# A nanobody against a PaaI family thioesterase

The starting design is a 121-residue nanobody that lies across a helix of its target, a PaaI family thioesterase from Comamonadaceae, and reaches the neighboring strands and loops. All structures and binding effects described here are computed, and none is measured in a laboratory.

Target sequence: MDEEVRLMGLLQQALVSAARTRLNDTARALGATDISVVFTAPARGELQASGQATGGGRSVCFCEAELRDAAGQSVARAMGTFRYRAASGA

Starting design: QVQLVETGGGLVQPGGSLRLSCTASGFTFSNYVMNWVRQAPGKGLEWLSSITQTGELKLYADSVKGRFTISRDNAKNTLYLQMNSLQPDDTAVYFCAKESNGFGYFELDYWGQGTQVTVSS

Predicted complex (target, then binder):
């Protein structure tokens, strides 16, 4: 897997997780309006991710995420905006 | 078609441990982020944990961080949840759920039937 694709995938999941933590009903789907990423250092070894919601309203969530390597070096940061949606049926 | 089957629930005393399993079929398991969600009696659905396709990243709700560990074995199409230090308010039906793979769209699109976990003395 391309390293940029790998890092963006990890950041995306950290952002999605943060949005889900803010949403009390996990049956609701999320639509990303925008995601922006800043790469700050080369990725080396195992990565740890963190994410948190930074604001929003009833229908929208602003989230941020960061990837760090084992030494604690920031590798990438992301910000994302998500809209809460009704879950699609099975 | 897509099937997810949870096992490993049961009755446990406070402070105890359980390990849940979820066996997947009908899709390429290793291509999808997987999730655990629970529903306590009379309550809404609470997302607990996600694990990326390779297991490289594991994410947890604050309510279970440090006590629960998600893992996966892609060769066996199986998702796991190790639950330690269980307390009565962990009593719930626990569901395994598949993440959708849409562009910019994130939904738990297929769910198992759930397994009951009851924590009481």
């Amino acid at each position: 897997m391309d390293e940029e694709v790998r890092l963006m995938g990890l950041l995306q999941q950290a952002l999605v997780s943060a949005a889900r933590t803010r949403l009390n009903d996990t049956a609701r789907a999320l639509g990303a309006t925008d995601i922006s990423v800043v790469f700050t250092a080369p990725a080396r070894g195992e990565l740890q991710a963190s994410g948190q919601a930074t604001g929003g309203g009833r229908s929208v969530c602003f989230c941020e995420a960061e990837l760090r390597d084992a030494a604690g070096q920031s590798v990438a940061r992301a910000m994302g905006t998500f809209r809460y949606r009704a879950a699609s049926g099975a | 078609q897509v099937q997810l089957v949870e096992t490993g629930g049961g009755l446990v005393q406070p402070g105890g441990s359980l390990r849940l399993s979820c066996t997947a079929s009908g899709f390429t398991f290793s291509n999808y982020v997987m999730n655990w969600v629970r529903q306590a009696p009379g309550k809404g659905l609470e997302w607990l944990s996600s694990i990326t396709q390779t297991g490289e990243l594991k994410l947890y709700a604050d309510s279970v961080k440090g006590r629960f560990t998600i893992s996966r074995d892609n060769a066996k199409n199986t998702l796991y949840l190790q639950m330690n230090s269980l307390q009565p308010d962990d009593t719930a039906v626990y569901f395994c759920a598949k993440e959708s793979n849409g562009f910019g769209y994130f939904e738990l699109d297929y769910w198992g039937q759930g397994t009951q976990v009851t924590v009481s003395s």

Numbering runs sequentially along each chain, without an antibody scheme, and residues belong to the binder unless marked as the target's.

Val33 of CDR1, the CDR2 loop and framework Trp47 cover the helix, with Glu56 forming a salt bridge to target Arg6. In CDR3, Glu99 pairs with target Arg20, Phe106 nestles against target Val16 and Phe82, and backbone hydrogen bonds tie the loop to target Leu30 and Ala32. Each mutant is made from the best design so far and compared with it.

## CDR1 and CDR2 at the helix

Q: Is the mutant with p.Val33Ser and p.Glu56Phe predicted to be a stronger or weaker binder than the starting design?

A: Much weaker. Val33 normally rests on target Gln13, and Glu56 meets target Arg6 and Leu10. The mutant cannot be placed reliably. Losing a nonpolar contact and a salt bridge is a plausible cause, though the two effects cannot be separated.

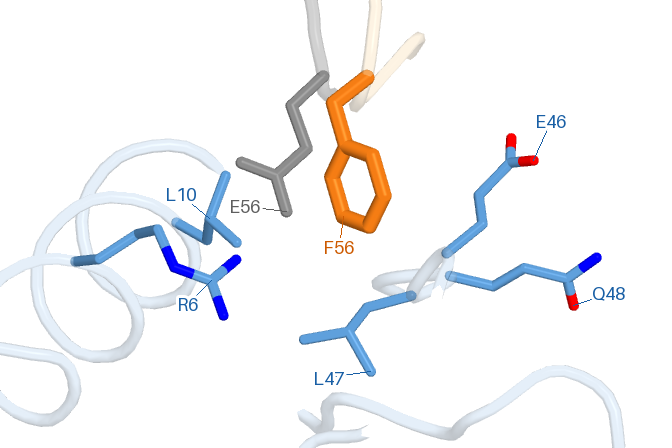
The p.Glu56Phe substitution near target Arg6 and Leu10, with the old side chain gray, the new one orange and target residues blue. In every panel, a dashed line is a polar contact in that particular model; the text follows the consensus of the predictions, so the two can differ.

Q: In which direction does predicted affinity move with p.Ser50Glu?

A: Sharply downward. Ser50 in CDR2 has no lasting target contact, yet glutamate here leaves no convincing binding arrangement. A longer, charged side chain may be hard to accommodate where serine fits.

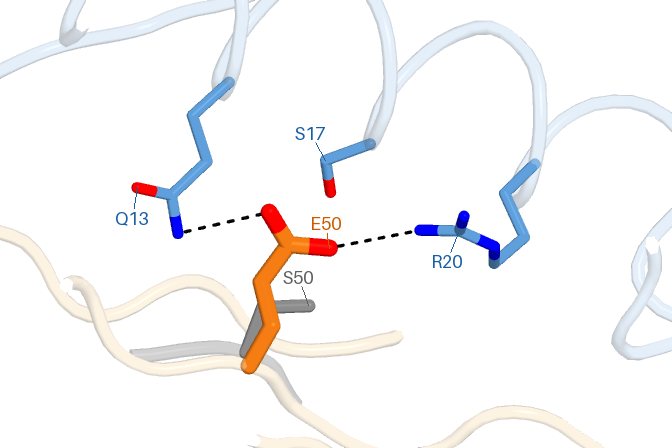
The p.Ser50Glu substitution with target Gln13, Ser17 and Arg20.

## CDR3 beside the target's loops

Q: Should p.Glu107Arg be considered a predicted downgrade?

A: No, an upgrade, and it is carried forward. Glu107 touches target Ala29 and Ser88 and hydrogen-bonds to the latter. Arginine keeps both neighbors without those bonds, while Thr52 gains contact with target Leu10. These contacts do not clearly explain the gain.

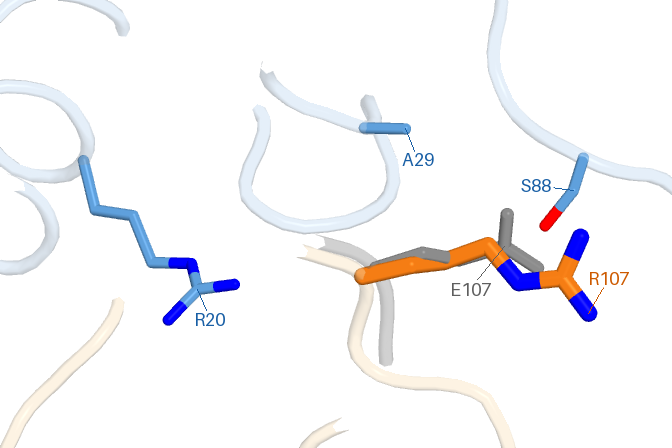
The p.Glu107Arg substitution with target Arg20, Ala29 and Ser88.

Q: Does the mutant with p.Arg107Thr and p.Leu108Glu gain or lose computed affinity?

A: It loses a great deal. Arg107 lies against target Ala29 and Ser88, and Leu108 against target Arg20, but the mutant's placement is uncertain. Glutamate may look a natural partner for arginine, yet arginine also has a hydrocarbon stem, which leucine may suit better.

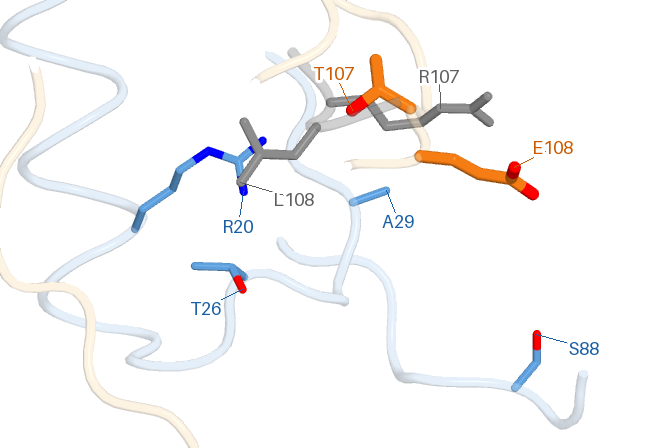
The p.Arg107Thr and p.Leu108Glu substitutions with target Arg20, Thr26, Ala29 and Ser88.

Q: With p.Val33Ser and p.Leu108Asp, is modelled binding stronger or weaker?

A: Far weaker. Nonpolar side chains resting on target Gln13 and Arg20 both become polar, and no dependable complex emerges. Polar groups are costly to remove from water, which could matter at either site.

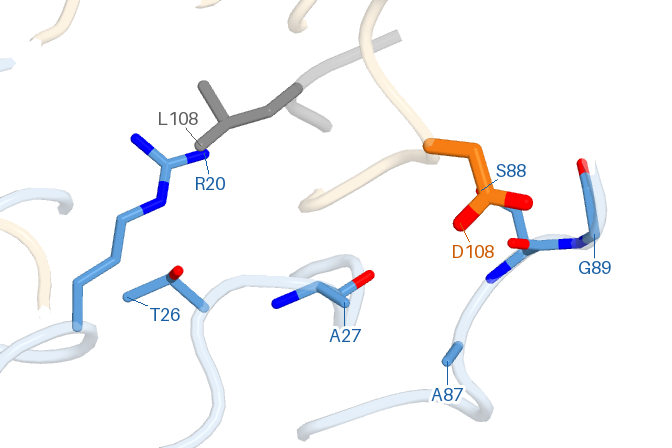
The p.Leu108Asp substitution, overlaid on the earlier design's pose, near target Arg20 and Thr26.

## CDR2 and its neighbors across helix and strand

Q: Which way does expected affinity move with p.Gln53Glu and p.Leu59Phe?

A: Upward, and both substitutions are kept. Position 53 has no persistent target contact before or after. Phe59 retains leucine's contacts with target Gln13, Ala14 and Ser17 and also reaches target Ala49. Elsewhere, Trp47 gains a backbone hydrogen bond with target Asn24, and Leu108 leaves target Arg20. The larger ring plausibly fills space between helix and strand, although it is not tested alone.

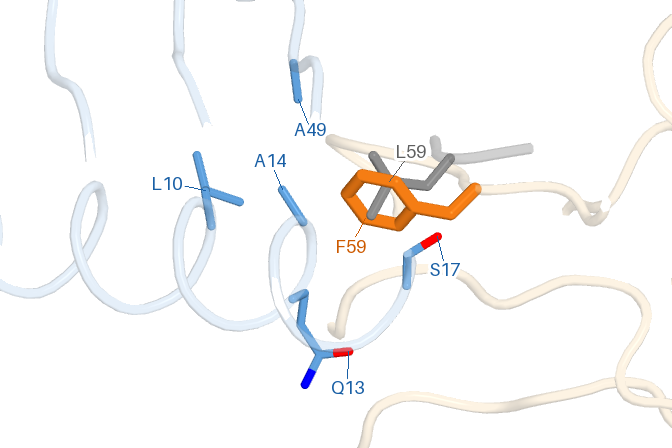
The p.Leu59Phe substitution with target Gln13, Ala14, Ser17 and Ala49.

Q: Is the mutant with p.Thr52Ile and p.Tyr105Glu a predicted downgrade from the best design so far?

A: Yes, a large one. Ile52 keeps threonine's contact with target Gln13, but both it and Glu56 lose touch with target Leu10. In CDR3, position 105 trades packing against target Ala29 for a salt bridge with target Arg85. The new charge pair apparently fails to repay the lost packing.

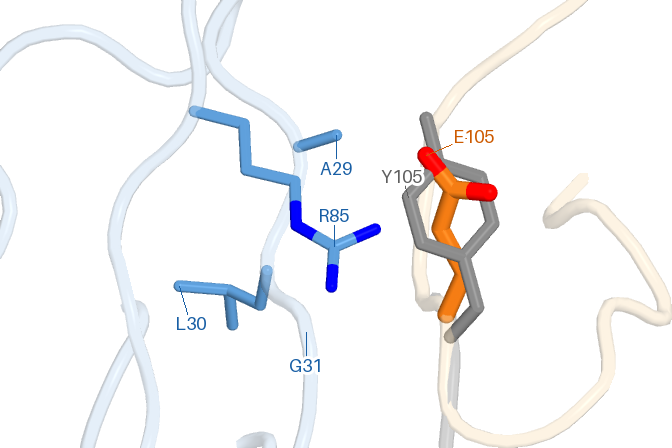
The p.Tyr105Glu substitution with target Ala29 and Arg85.

Q: Do p.Val33Thr and p.Leu57Tyr together gain or lose predicted affinity?

A: They lose heavily. Thr33 only grazes target Gln13, where valine sits snugly. Tyr57 stays on target Leu10 but exchanges target Ala49 for Leu47. Although Tyr105 picks up target Arg85, Trp47 loses its links to target Asn24 and Thr26, and Thr52 leaves target Leu10. Such scattered changes suggest that the binder sits differently.

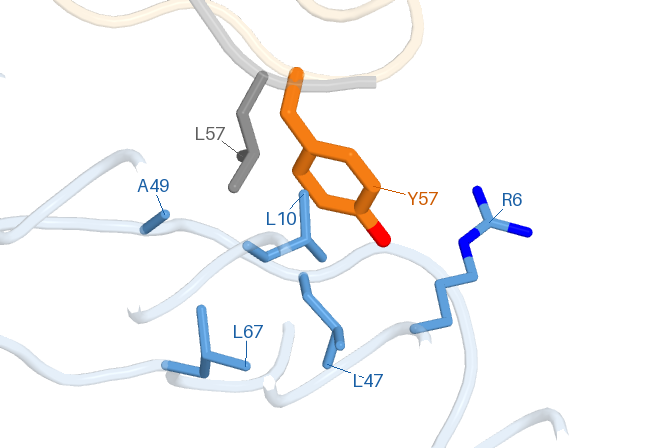
The p.Leu57Tyr substitution with target Leu10, Leu47 and Ala49.

Q: Is a binder with p.Glu56Gln and p.Leu108Gly expected to be stronger or weaker?

A: Much weaker. Glu56 pairs with target Arg6 and touches target Leu10, while Leu108 at this stage rests on target Thr26. The mutant has no trustworthy placement. Glutamine lacks the charge for a salt bridge and glycine has no side chain to pack, so either could contribute.

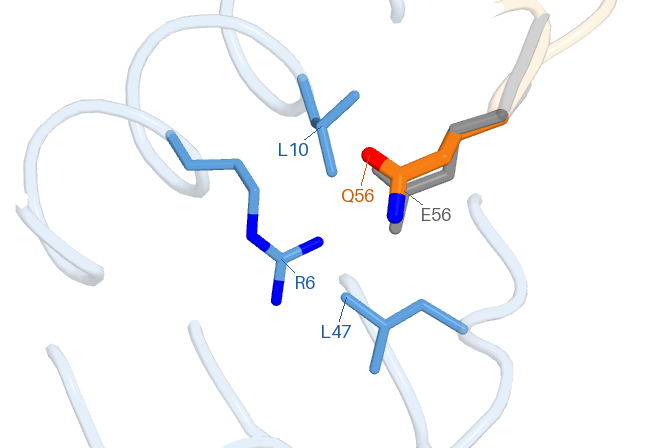
The p.Glu56Gln substitution, overlaid on the earlier design's pose, with target Arg6, Leu10 and Leu47.

## The CDR3 loop and the CDR2 flank

Q: Where does computed affinity go with p.Ser100Thr and p.Asn101Lys?

A: Upward, and both join the best design so far. Neither CDR3 position holds a steady target contact, before or after. However, nearby Gly102 and Gly104 gain backbone hydrogen bonds to target Gln12, while Glu56 slips off target Leu10. The benefit may be indirect, through the shape of the loop.

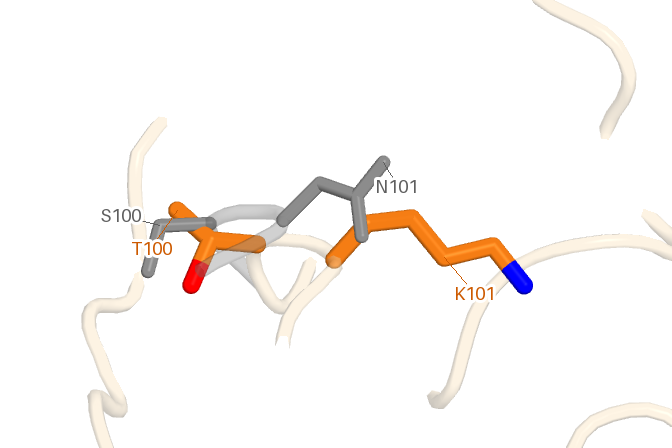
The p.Ser100Thr and p.Asn101Lys substitutions, with no target residue close enough to be drawn.

Q: Should p.Gly104Leu with p.Phe106Tyr count as a predicted downgrade?

A: Yes, a steep one. Leu104 keeps the backbone bond to target Ala32 but loses the one to target Gln12, and framework Val37 parts from target Thr26. Tyr106 preserves phenylalanine's contacts and adds packing against target Leu30. The loop may need glycine's flexibility, or the tyrosine hydroxyl may fit poorly in largely nonpolar surroundings.

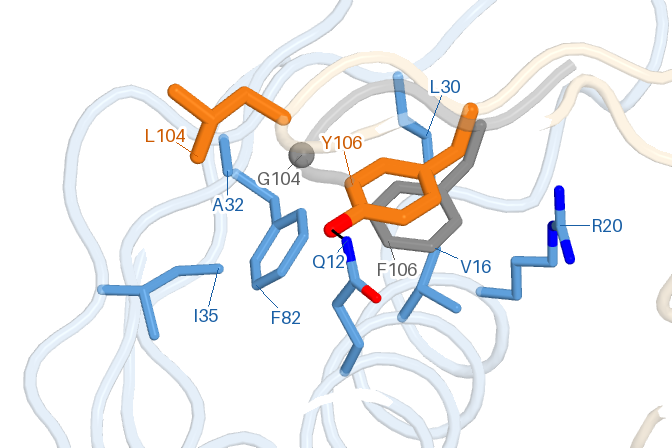
The p.Gly104Leu and p.Phe106Tyr substitutions with target Gln12, Val16, Leu30, Ala32 and Phe82.

Q: Is modelled affinity gained or lost with p.Glu56Ala and p.Arg107Tyr?

A: Lost, by a wide margin. Alanine cannot form the salt bridge to target Arg6, and a rigid ring replaces the flexible arginine lying against target Ala29 and Ala87. With no reliable structure for the complex, the share of each is unclear.

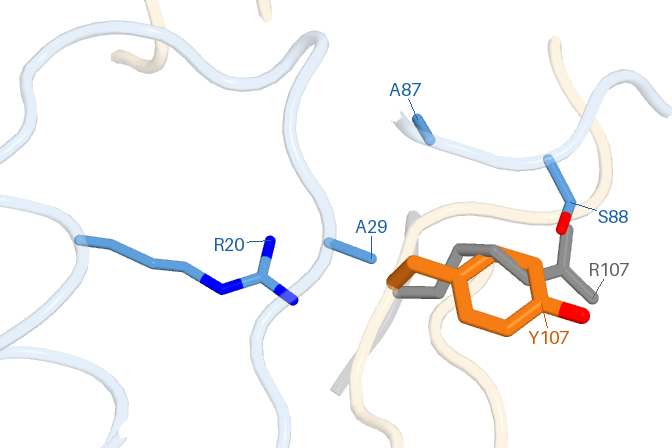
The p.Arg107Tyr substitution with target Ala29, Ala87 and Ser88.

Q: Do p.Phe103Leu and p.Leu108Glu make predicted binding stronger or weaker?

A: Far weaker. Phe103 leans on target Gln12, whereas leucine finds no regular partner, and the bonds from Gly102 and Gly104 to that glutamine disappear. Glu108 replaces leucine's packing against target Arg20 with a salt bridge, and Glu56 regains target Leu10. These gains seem too small to offset the losses along CDR3.

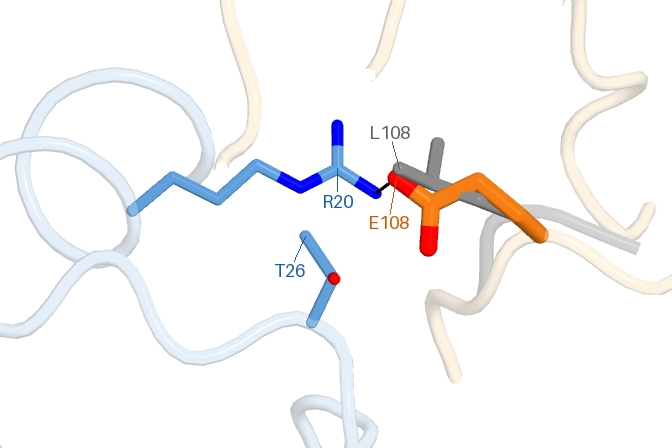
The p.Leu108Glu substitution with target Arg20 and Thr26.

Q: In which direction do p.Thr52Tyr and p.Tyr105Val move expected affinity?

A: Steeply downward. Thr52 contacts target Leu10 and Tyr105 covers target Ala29, but the mutant cannot be positioned with confidence. A ring at 52 might crowd the helix, and valine at 105 might fall short of its partner.

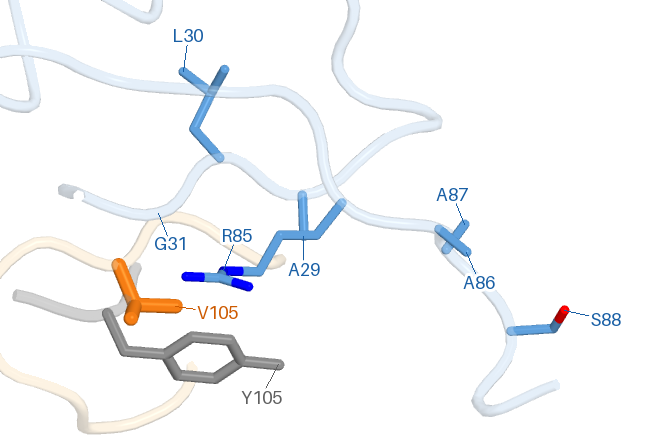
The p.Tyr105Val substitution with target Ala29 and Arg85.

Q: Is the mutant with p.Glu99Arg and p.Phe106Ile a computed downgrade?

A: Yes, a severe one. Glu99 pairs with target Arg20, and Phe106 sits among target Gln12, Val16 and Phe82. No credible complex is found for the mutant. Repulsion between two arginines and the loss of the ring's broad surface are both reasonable explanations.

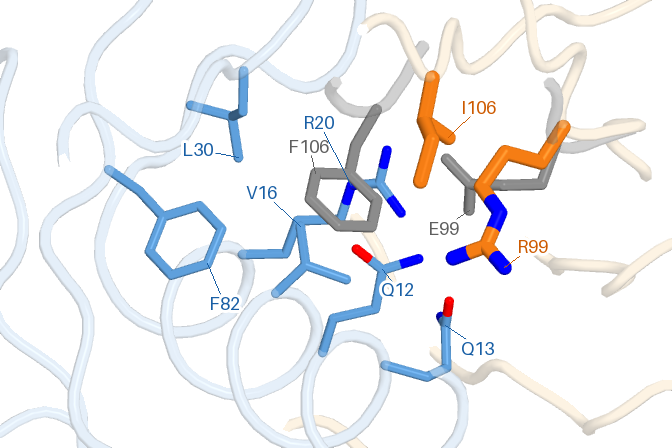
The p.Glu99Arg and p.Phe106Ile substitutions, overlaid on the earlier design's pose, with target Val16, Arg20 and Phe82.

Q: Does the mutant with p.Leu57Lys and p.Phe103Leu gain or lose predicted affinity?

A: It loses a great deal. Leu57 fits against target Leu10, Gln48 and Ala49, and Phe103 against target Gln12. The mutant's contacts are uncertain, but a charge on a mostly nonpolar patch could be costly, as could removing the ring at 103.

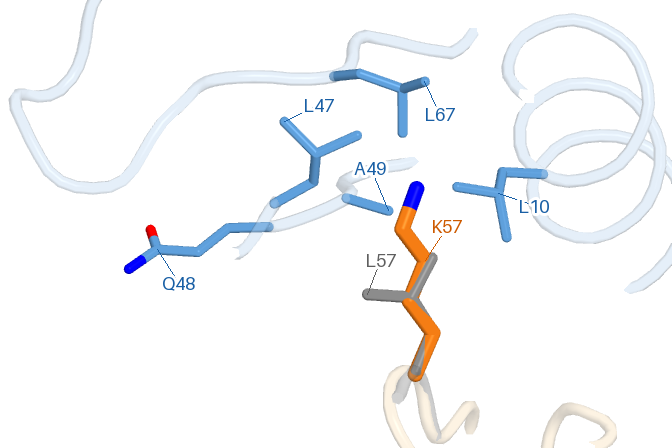
The p.Leu57Lys substitution, overlaid on the earlier design's pose, with target Leu10, Gln48 and Ala49.

## The whole interface

The best design overall carries p.Gln53Glu, p.Leu59Phe, p.Ser100Thr, p.Asn101Lys and p.Glu107Arg. It is predicted to bind far better than the starting design, and its interface is modelled with confidence.

Final design: QVQLVETGGGLVQPGGSLRLSCTASGFTFSNYVMNWVRQAPGKGLEWLSSITETGELKFYADSVKGRFTISRDNAKNTLYLQMNSLQPDDTAVYFCAKETKGFGYFRLDYWGQGTQVTVSS

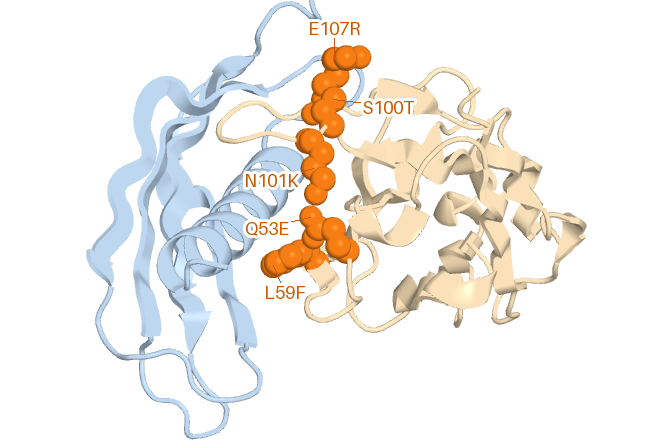
The whole final complex, with the target pale blue, the binder pale orange and side chains that differ from the start as orange spheres.

Along the target's helix, the predictions favor nonpolar packing from Val33, Trp47, Leu57 and Phe59, with small side chains at 50 and 52. Ser50 hydrogen-bonds to target Ser17 in the final model. Acidic residues at 56 and 99 complement target Arg6 and Arg20.

In CDR3, they favor Thr100 with Lys101, and a Gly102, Phe103, Gly104 stretch that engages target Gln12. Tyr105 and Arg107 cover target Ala29, Phe106 fits against target Val16 and Phe82, and Leu108 lies along target Arg20.

The predictions argue against adding charge at 50, 57 or 108, removing the acids at 56 and 99, or trading packing for a new salt bridge. Only p.Ser50Glu and p.Glu107Arg are tested alone, so the other preferences are inferred from paired substitutions and modelled contacts.